The target was an Hpt domain-containing protein from Sulfitobacter, possibly a single domain of it: MNANFLAGLEKLREKFLAELSQRNASLKDAFSRLTAEDADENAIEDISWIAHKVSGSAATLGFKELGEQAARTERLILGTAGSHSADDAALRAEVTALIRLMDDPR

The starting binder was a nanobody (VHH) of 117 residues: QLQLVESGGGLVQAGGSMRLSCAASGFSIRDVIGWHRQAPGKQRELVAKILAGYTTYDDSVKGRFTISRDNTKNTVYLQMNSLKVEDTAVYYCAATMPVGLERVTYWGQGTQVTVSS

This is the structural model for those sequences.
């Protein structure tokens, strides 16, 4: 494995982490809209989209736990086809775990 | 490159049917794709949207319109049946995603649908 490949990978990791702060802000905002009294119907879609973006790159850049949590969160949303009212506690738990891993990625 | 191109609009009599197509190059099934419409003098409003396998419809079109996606062609469709004069509008394909604390929408150019009585 040559030095140019390793330097390129580290640049990608740095870019990913720099962008992760913005994505975490988006996720926290969407989560607050999901849990509001008049829940925003767009909040679920936004959470799914953010989880997908994080999942797509996290594991390959060495953030295995983050990637797994993001993928689990996305699967929960898409697997229930938008009928989350019965499982709101499970969704809240998965998003809370995702936020924590985006704050401290591993 | 991200690109949304609508087609299929035109003139149709009330009670008729029409199918709109949106070529959504650069987007995936994980992106929220939808149809919006804007009648003269009115604000643009959501008609239908699709995320992966599930759909949402405005109440005024439920039972008459069907949104679907063909992922092999990166194309989203709006099948419009039992058309009414009030469905007359410019129809736009759109993709919406969160960026920071905002929701950013990418718009197509629009296609005119005119329903005559």
């Amino acid at each position: 494995m040559n030095a140019n490949f390793l330097a390129g990978l580290e640049k990608l990791r740095e870019k990913f982490l720099a962008e992760l702060s913005q994505r975490n802000a988006s996720l926290k905002d969407a989560f607050s809209r999901l849990t509001a009294e008049d829940a925003d119907e767009n909040a679920i879609e936004d959470i799914s989209w953010i989880a997908h973006k994080v999942s797509g790159s996290a594991a390959t850049l060495g953030f295995k736990e983050l990637g797994e949590q993001a993928a689990r969160t996305e699967r929960l949303i898409l697997g229930t086809a938008g009928s989350h009212s019965a499982d709101d506690a499970a969704l809240r738990a998965e998003v809370t775990a995702l936020i924590r891993l985006m704050d401290d990625p591993r | 490159q991200l690109q949304l191109v609508e087609s299929g609009g035109g003139l149709v009599q009330a009670g008729g049917s029409m199918r709109l197509s949106c070529a959504a190059s650069g987007f995936s099934i994980r992106d929220v794709i939808g149809w919006h419409r804007q009648a003269p003098g009115k604000q643009r409003e959501l008609v239908a949207k699709i995320l992966a396998g599930y759909t949402t419809y405005d109440d005024s079109v439920k039972g008459r319109f069907t949104i679907s996606r063909d992922n092999t062609k990166n194309t989203v469709y709006l099948q419009m049946n039992s058309l009414k004069v009030e469905d007359t509008a410019v129809y736009y394909c759109a993709a919406t995603m969160p960026v920071g604390l905002e929701r950013v929408t990418y718009w197509g150019q629009g296609t005119q649908v005119t329903v005559s009585s």

The site was a mostly helical surface of the target, with an acidic patch (Glu45 and Asp46, near Asn42), the rings of Trp49 and His52, and a stretch running from Glu74 through the hydrophobic Ile77 and Leu78 into a loop at Thr80. At the start, the binder's CDR1 loop reached target His52, Glu74 and Glu45. CDR2 lay against target Asn42, Glu45 and Leu78, while CDR3 covered the acidic patch and Trp49. Numbering is sequential along each chain and follows no antibody scheme.

All structures and outcomes were computed, with a predicted score standing in for lab measurement. Each step mutated the running best and was compared with it.

## Step 1: Arg30 to Gln

Binder Arg30, in CDR1, lay against target His52 and formed a salt bridge with target Glu74. Changing it to Gln left the design about level by the score, so the start remained the running best. Gln gave up the salt bridge but stayed against His52 and hydrogen bonded to it, which may have offset the loss.

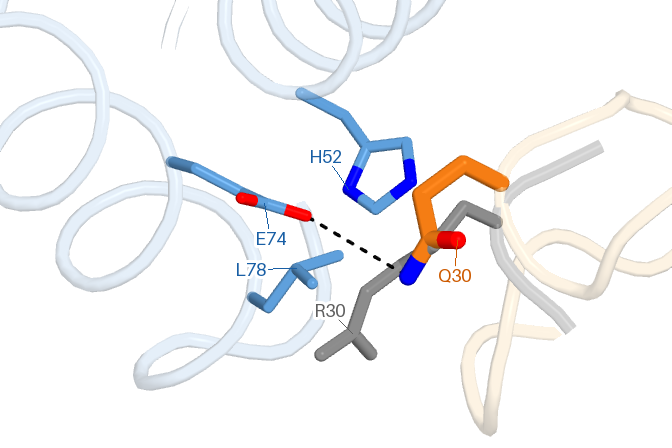
Arg30 to Gln, with the old side chain gray, the new one orange, and target His52, Glu74 and Leu78 blue. Each close-up shows one of several predicted models, with close polar atoms joined by dashes; some don't hold up in repeat predictions, and the text doesn't count them.

## Step 2: Arg103 to Ser

In CDR3, binder Arg103 touched target Asn42 and made salt bridges with target Glu45 and Asp46. The mutation to Ser was expected to reduce affinity and was dropped. The variant could not be placed reliably on the target. A short, neutral side chain probably could neither reach the two carboxylates nor balance their charge.

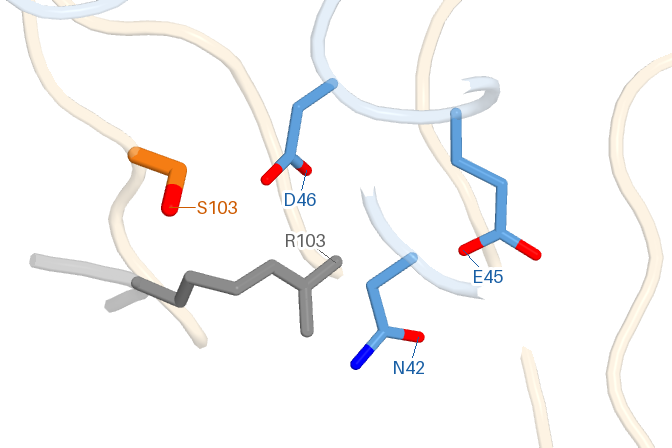
Arg103 to Ser, laid onto the earlier pose beside target Asn42, Glu45 and Asp46.

## Step 3: Lys49 to His, Val99 to Ser, Arg103 to Leu

Binder Lys49, in CDR2, hydrogen bonded to target Asn42 and paired with target Glu45, sharing the acidic patch with Arg103. Val99, in CDR3, had no consistent partner. The triple mutant was far inferior by the score, and its binding geometry was uncertain. Removing two positive charges from an acidic surface was a plausible cause, though no single mutation could be blamed.

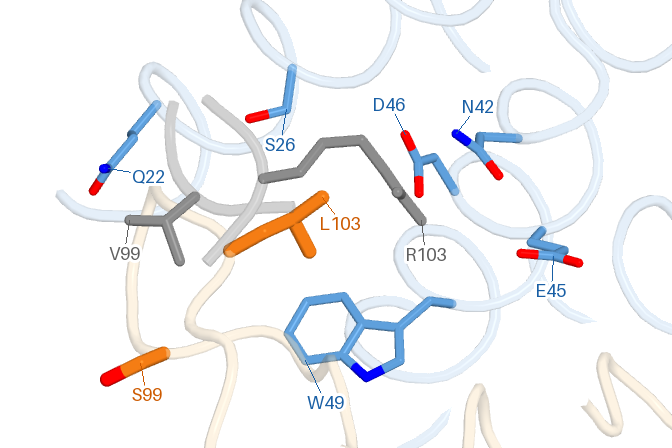
Arg103 to Leu and Val99 to Ser, laid onto the earlier pose near target Asn42, Glu45, Asp46 and Trp49.

## Step 4: Lys49 to Asn, Met97 to Ser, Arg103 to Gln

The binder's two basic residues at the acidic patch became amides, and Met97, a CDR3 residue without a lasting contact, became Ser. Together these were expected to reduce affinity, and no dependable pose emerged. Amides can hydrogen bond but carry no charge, so the result hinted that polarity alone was not enough here.

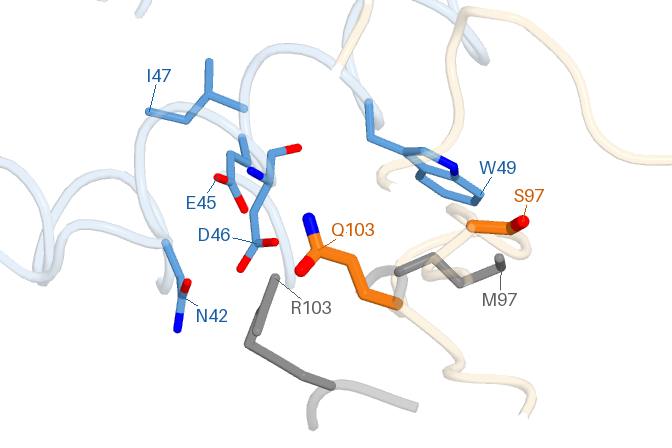
Arg103 to Gln and Met97 to Ser, laid onto the earlier pose near target Asn42, Glu45, Asp46 and Trp49.

## Step 5: Gly100 to Asn

Binder Gly100, in CDR3, made no regular contact with the target. With Asn there, predicted affinity was essentially unchanged, and Gly was retained. Asn found no partner either, which probably explained the tolerance, although binder Arg103 picked up a contact with target Trp49.

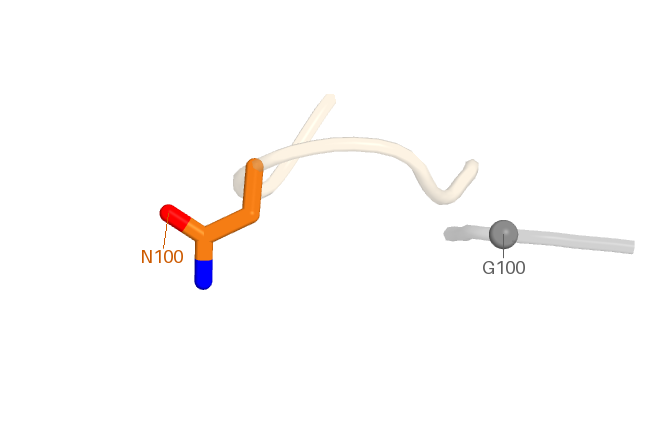
Gly100 to Asn, with the old binder laid onto the new pose and no target residue close enough to draw.

## Step 6: Arg30 to Asn

Binder Arg30, still engaging target His52 and Glu74, was changed to Asn. The score hardly moved, and the start stayed in place. The binder shifted, its Ala52 leaving target Leu78, while Asn30 touched and hydrogen bonded to target His52. As with Gln, the Glu74 salt bridge appeared dispensable.

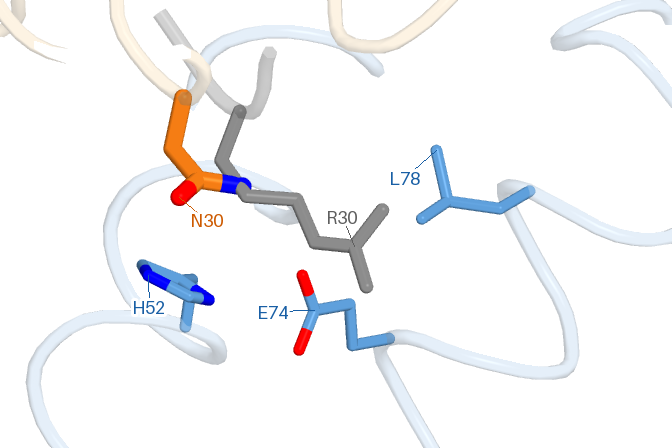
Arg30 to Asn beside target His52, Glu74 and Leu78.

## Step 7: Leu51 to Phe

Binder Leu51, in CDR2, touched only target Glu45. The mutation to Phe was expected to enhance affinity, and this became the running best. The ring spread across target Ile44, Glu45, Ser48, Ile77 and Leu78, so covering more nonpolar surface was the likely benefit. Binder Arg103 meanwhile exchanged its salt bridge to target Glu45 for contact with target Trp49.

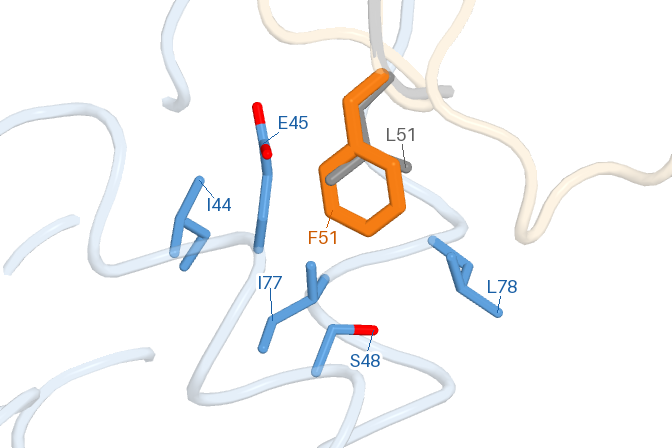
Leu51 to Phe among target Ile44, Glu45, Ser48, Ile77 and Leu78, with the old binder laid onto the new pose.

## Step 8: Val32 to Arg, Lys49 to Gln, Tyr54 to Thr

Binder Val32, in CDR1, rested on target Glu45, and Lys49 bonded to target Asn42 and Glu45. Tyr54, in CDR2, lay against target Ile44, Ile77, Thr80 and His84, hydrogen bonding to Thr80. Replacing all three was expected to reduce affinity sharply. No trustworthy pose was available to show why, but the new Arg apparently could not make up for losing both a salt bridge and a broad aromatic contact.

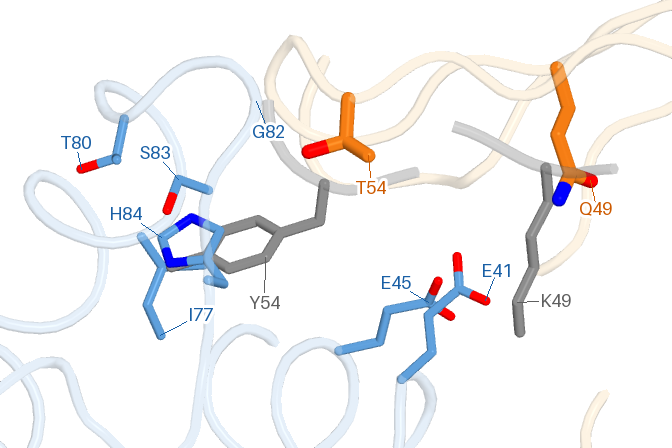
Tyr54 to Thr and Lys49 to Gln near target Glu41, Glu45, Ile77, Thr80 and His84.

## Step 9: Lys49 to Gly, Tyr54 to Thr, Arg103 to Lys

Binder Lys49 and Tyr54 held the contacts just described, while Arg103 paired with target Asp46 and leaned on target Trp49. By the score this combination was far inferior, and its placement was unresolved. Keeping a positive charge at 103 did not suffice, perhaps because the two CDR2 mutations stripped away so much side chain.

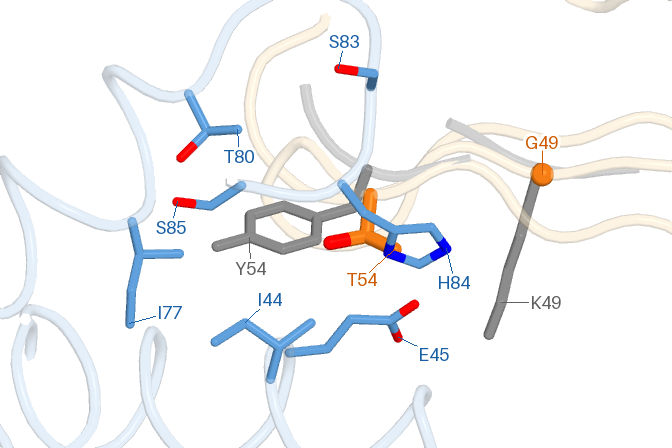
Tyr54 to Thr and Lys49 to Gly, laid onto the earlier pose near target Ile44, Glu45, Ile77, Thr80 and His84.

## Step 10: Phe51 to Ser

Binder Phe51, which covered the patch around target Ile44, Ile77 and Leu78, was cut down to Ser. The variant was inferior by the score. Ser made no stable contact, and the binder moved, with its Ile29 and Ala52 leaving target Leu78. New hydrogen bonds from binder Asp31 to target Trp49 and from binder Tyr54 to target Glu45 seemingly did not repay the lost hydrophobic contact.

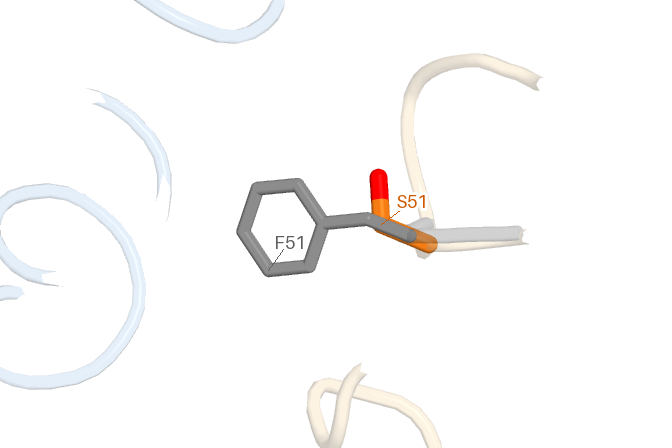
Phe51 to Ser, with the old binder laid onto the new pose and no target residue near enough to show.

## Step 11: Phe51 to Leu, Gly53 to Glu, Leu101 to Asp

Besides Phe51 on the hydrophobic patch, this step changed binder Gly53, whose backbone hydrogen bonded to that of target Thr80, and Leu101, which grazed target Trp49 from CDR3. The set was expected to reduce affinity greatly and gave no credible pose. Adding two carboxylates near an already acidic site may have caused repulsion, but the three effects could not be separated.

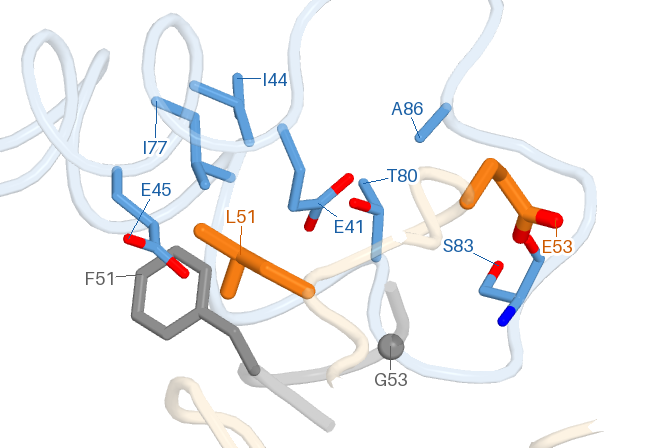
Phe51 to Leu and Gly53 to Glu near target Glu41, Ile44, Glu45, Ile77 and Thr80.

## Step 12: Arg103 to Phe

Binder Arg103 had a salt bridge to target Asp46 and lay against target Trp49. Phe in its place was far inferior by the score. The ring touched target Trp49 and Lys53 but could not pair with Asp46. Binder Phe51 also lost target Ile77, and binder Pro98 lost target Trp49. As in step 2, the position seemed to need its charge.

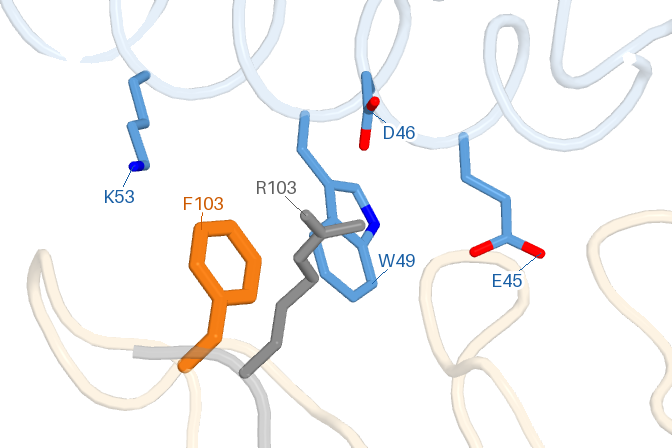
Arg103 to Phe beside target Glu45, Asp46, Trp49 and Lys53.

## Step 13: Arg30 to His, Gly53 to Ala, Tyr54 to Arg

Binder Arg30 engaged target His52 and Glu74, Gly53 met the backbone of target Thr80, and Tyr54 covered target Ile44, Ile77, Thr80 and His84. The triple mutant was superior by the score and became the running best.

In a shifted pose, His30 touched target His52 and hydrogen bonded to Glu74. Ala53 had no firm contact, and Arg54 only brushed target Thr80, Gly82 and His84. Some contact with target Ile44 and Leu78 disappeared, but binder Asp31 and Met97 gained target Trp49, and binder Pro98 gained target Asp46. The benefit may have come from this reseating, and the step alone credited no single mutation.

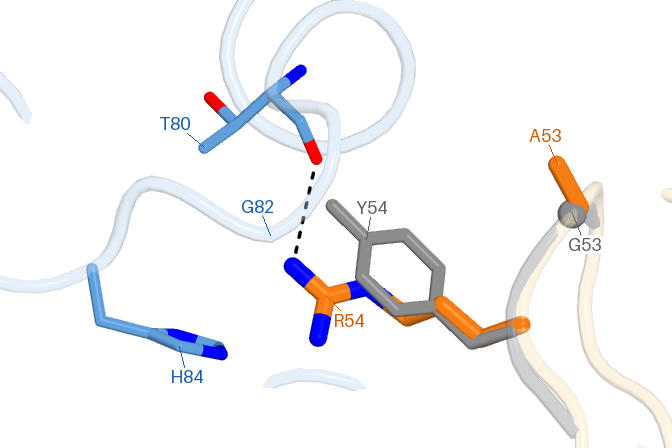
Tyr54 to Arg and Gly53 to Ala near target Thr80, Gly82 and His84, with the old binder laid onto the new pose.

## Step 14: Phe51 to Leu

Binder Phe51 now touched target Glu45, Ser48, Ile77 and Leu78. Returning it to Leu was expected to enhance affinity, and the mutation was carried forward. Leu sat against target Glu45 and Leu78, while binder Ala52 regained Leu78, Lys49 settled against Glu45, and His30 added a hydrogen bond to target His52. The reversal of step 7 suggested that the best size here depended on the neighbors: with Ala53 and Arg54 present, a smaller side chain may have let CDR2 fit more closely.

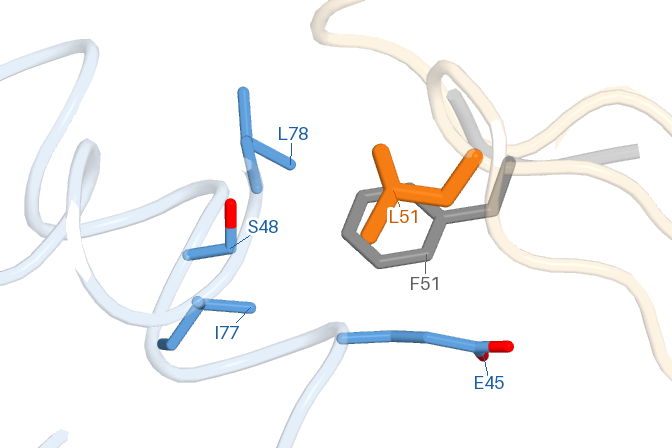
Phe51 to Leu among target Glu45, Ser48, Ile77 and Leu78.

## Step 15: Pro98 to Glu

Binder Pro98, in CDR3, nestled against target Asp46, Trp49 and Ile50. Glu there was far inferior by the score, even though it formed a salt bridge with target Arg23, hydrogen bonded to target Trp49 and touched target Lys53. The pose moved, breaking the hydrogen bonds from binder Asp31 to target Trp49 and from binder Gly100 to target Ser26. Proline's rigid, nonpolar ring had probably both fitted this surface and held the loop in shape.

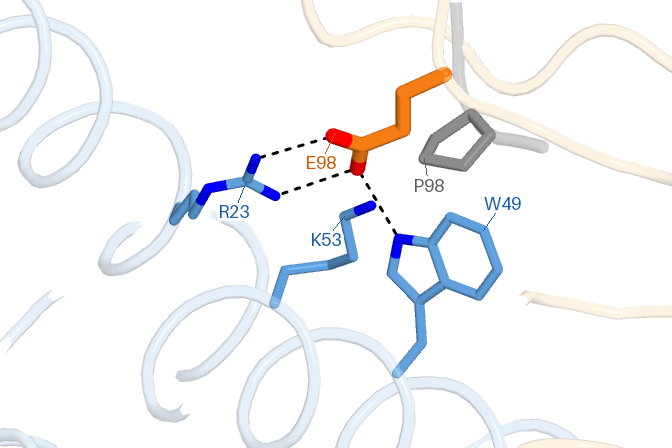
Pro98 to Glu near target Arg23, Trp49 and Lys53, with the old binder laid onto the new pose.

## Step 16: Leu51 to Val

Binder Leu51 spanned target Glu45 and Leu78. Shortening it to Val was expected to reduce affinity substantially. Val kept only Leu78. Binder Arg54 lost its salt bridge to target Glu41 and its hydrogen bond to the Ile77 backbone, bonding to the backbone of target Gly82 instead. Val, which branches close to the main chain, was likely too short to fill the space and support its neighbors.

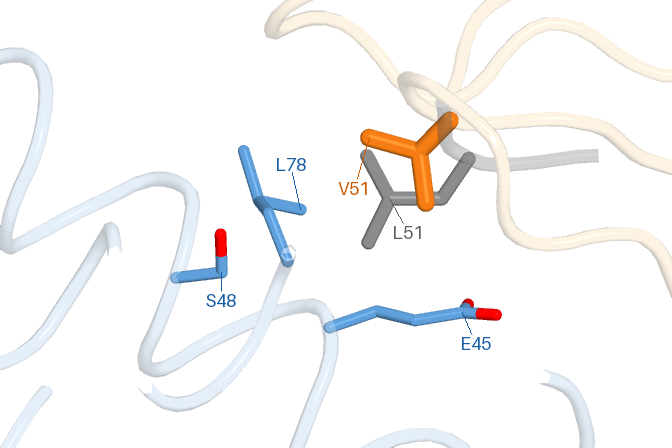
Leu51 to Val beside target Glu45, Ser48 and Leu78.

## Step 17: His30 to Arg, Arg54 to Tyr, Leu101 to Asp

Binder His30 hydrogen bonded to target His52 and Glu74, Arg54 held target Glu41 and the backbone of Ile77 and Thr80, and Leu101 touched target Asp29. Changing all three gave a design far inferior by the score. In the altered pose, Arg30 merely skimmed target Leu78, Tyr54 met target Ile44, and Asp101 paired with target Lys53. That new salt bridge apparently did not replace the lost polar network or the contacts that binder Asp31 and Met97 had made with target Trp49.

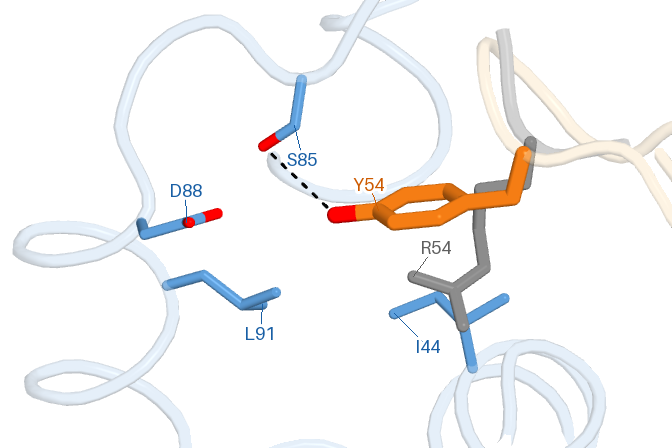
Arg54 to Tyr near target Ile44, Ser85, Asp88 and Leu91, with the old binder laid onto the new pose.

## Step 18: His30 to Arg

Here binder His30, with its hydrogen bonds to target His52 and Glu74, was changed alone. Arg was expected to reduce affinity and was not kept. It still bonded to His52 and made a salt bridge with Glu74, so the contacts did not explain the drop. The loss was milder than in step 17, suggesting that one or both of the other mutations there had added to the damage.

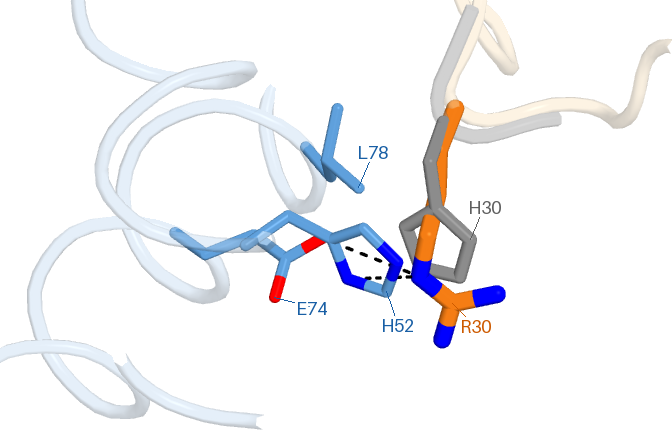
His30 to Arg beside target His52, Glu74 and Leu78.

## The overall best and what the target wants

The design from step 14 ranked highest: QLQLVESGGGLVQAGGSMRLSCAASGFSIHDVIGWHRQAPGKQRELVAKILAARTTYDDSVKGRFTISRDNTKNTVYLQMNSLKVEDTAVYYCAATMPVGLERVTYWGQGTQVTVSS

It was far superior to the start by the score and had a confidently predicted interface. It differed by Arg30 to His, Gly53 to Ala and Tyr54 to Arg, with position 51 back at Leu.

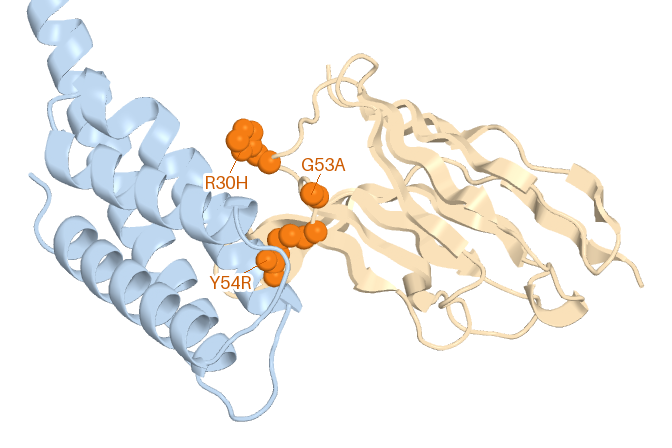
The final complex, with the target pale blue, the binder pale orange, and side chains that differ from the start as orange spheres.

The predictions favored long, positive side chains facing the target's acids: binder Arg103 at Glu45 and Asp46, Lys49 at Glu45, and Arg54 at Glu41 and the backbone of Ile77 and Thr80. The evidence was firmest for Arg103, since the other two were only mutated in combinations.

They also favored a sizeable hydrophobic residue at binder position 51, reaching target Glu45 and Leu78, with Leu preferred in the final setting and Phe in the earlier one. Binder Pro98, joined by Met97 and Asp31, carried the contact around target Trp49. At binder position 30, amides were tolerated early on, and His outranked Arg in the final design as a partner for target His52 and Glu74.

The changes to avoid, by these predictions, were neutralizing the residues over the acidic patch, shrinking position 51 to Val or Ser, and adding acidic residues to CDR2 or CDR3, although only Pro98 to Glu tested that last point in isolation.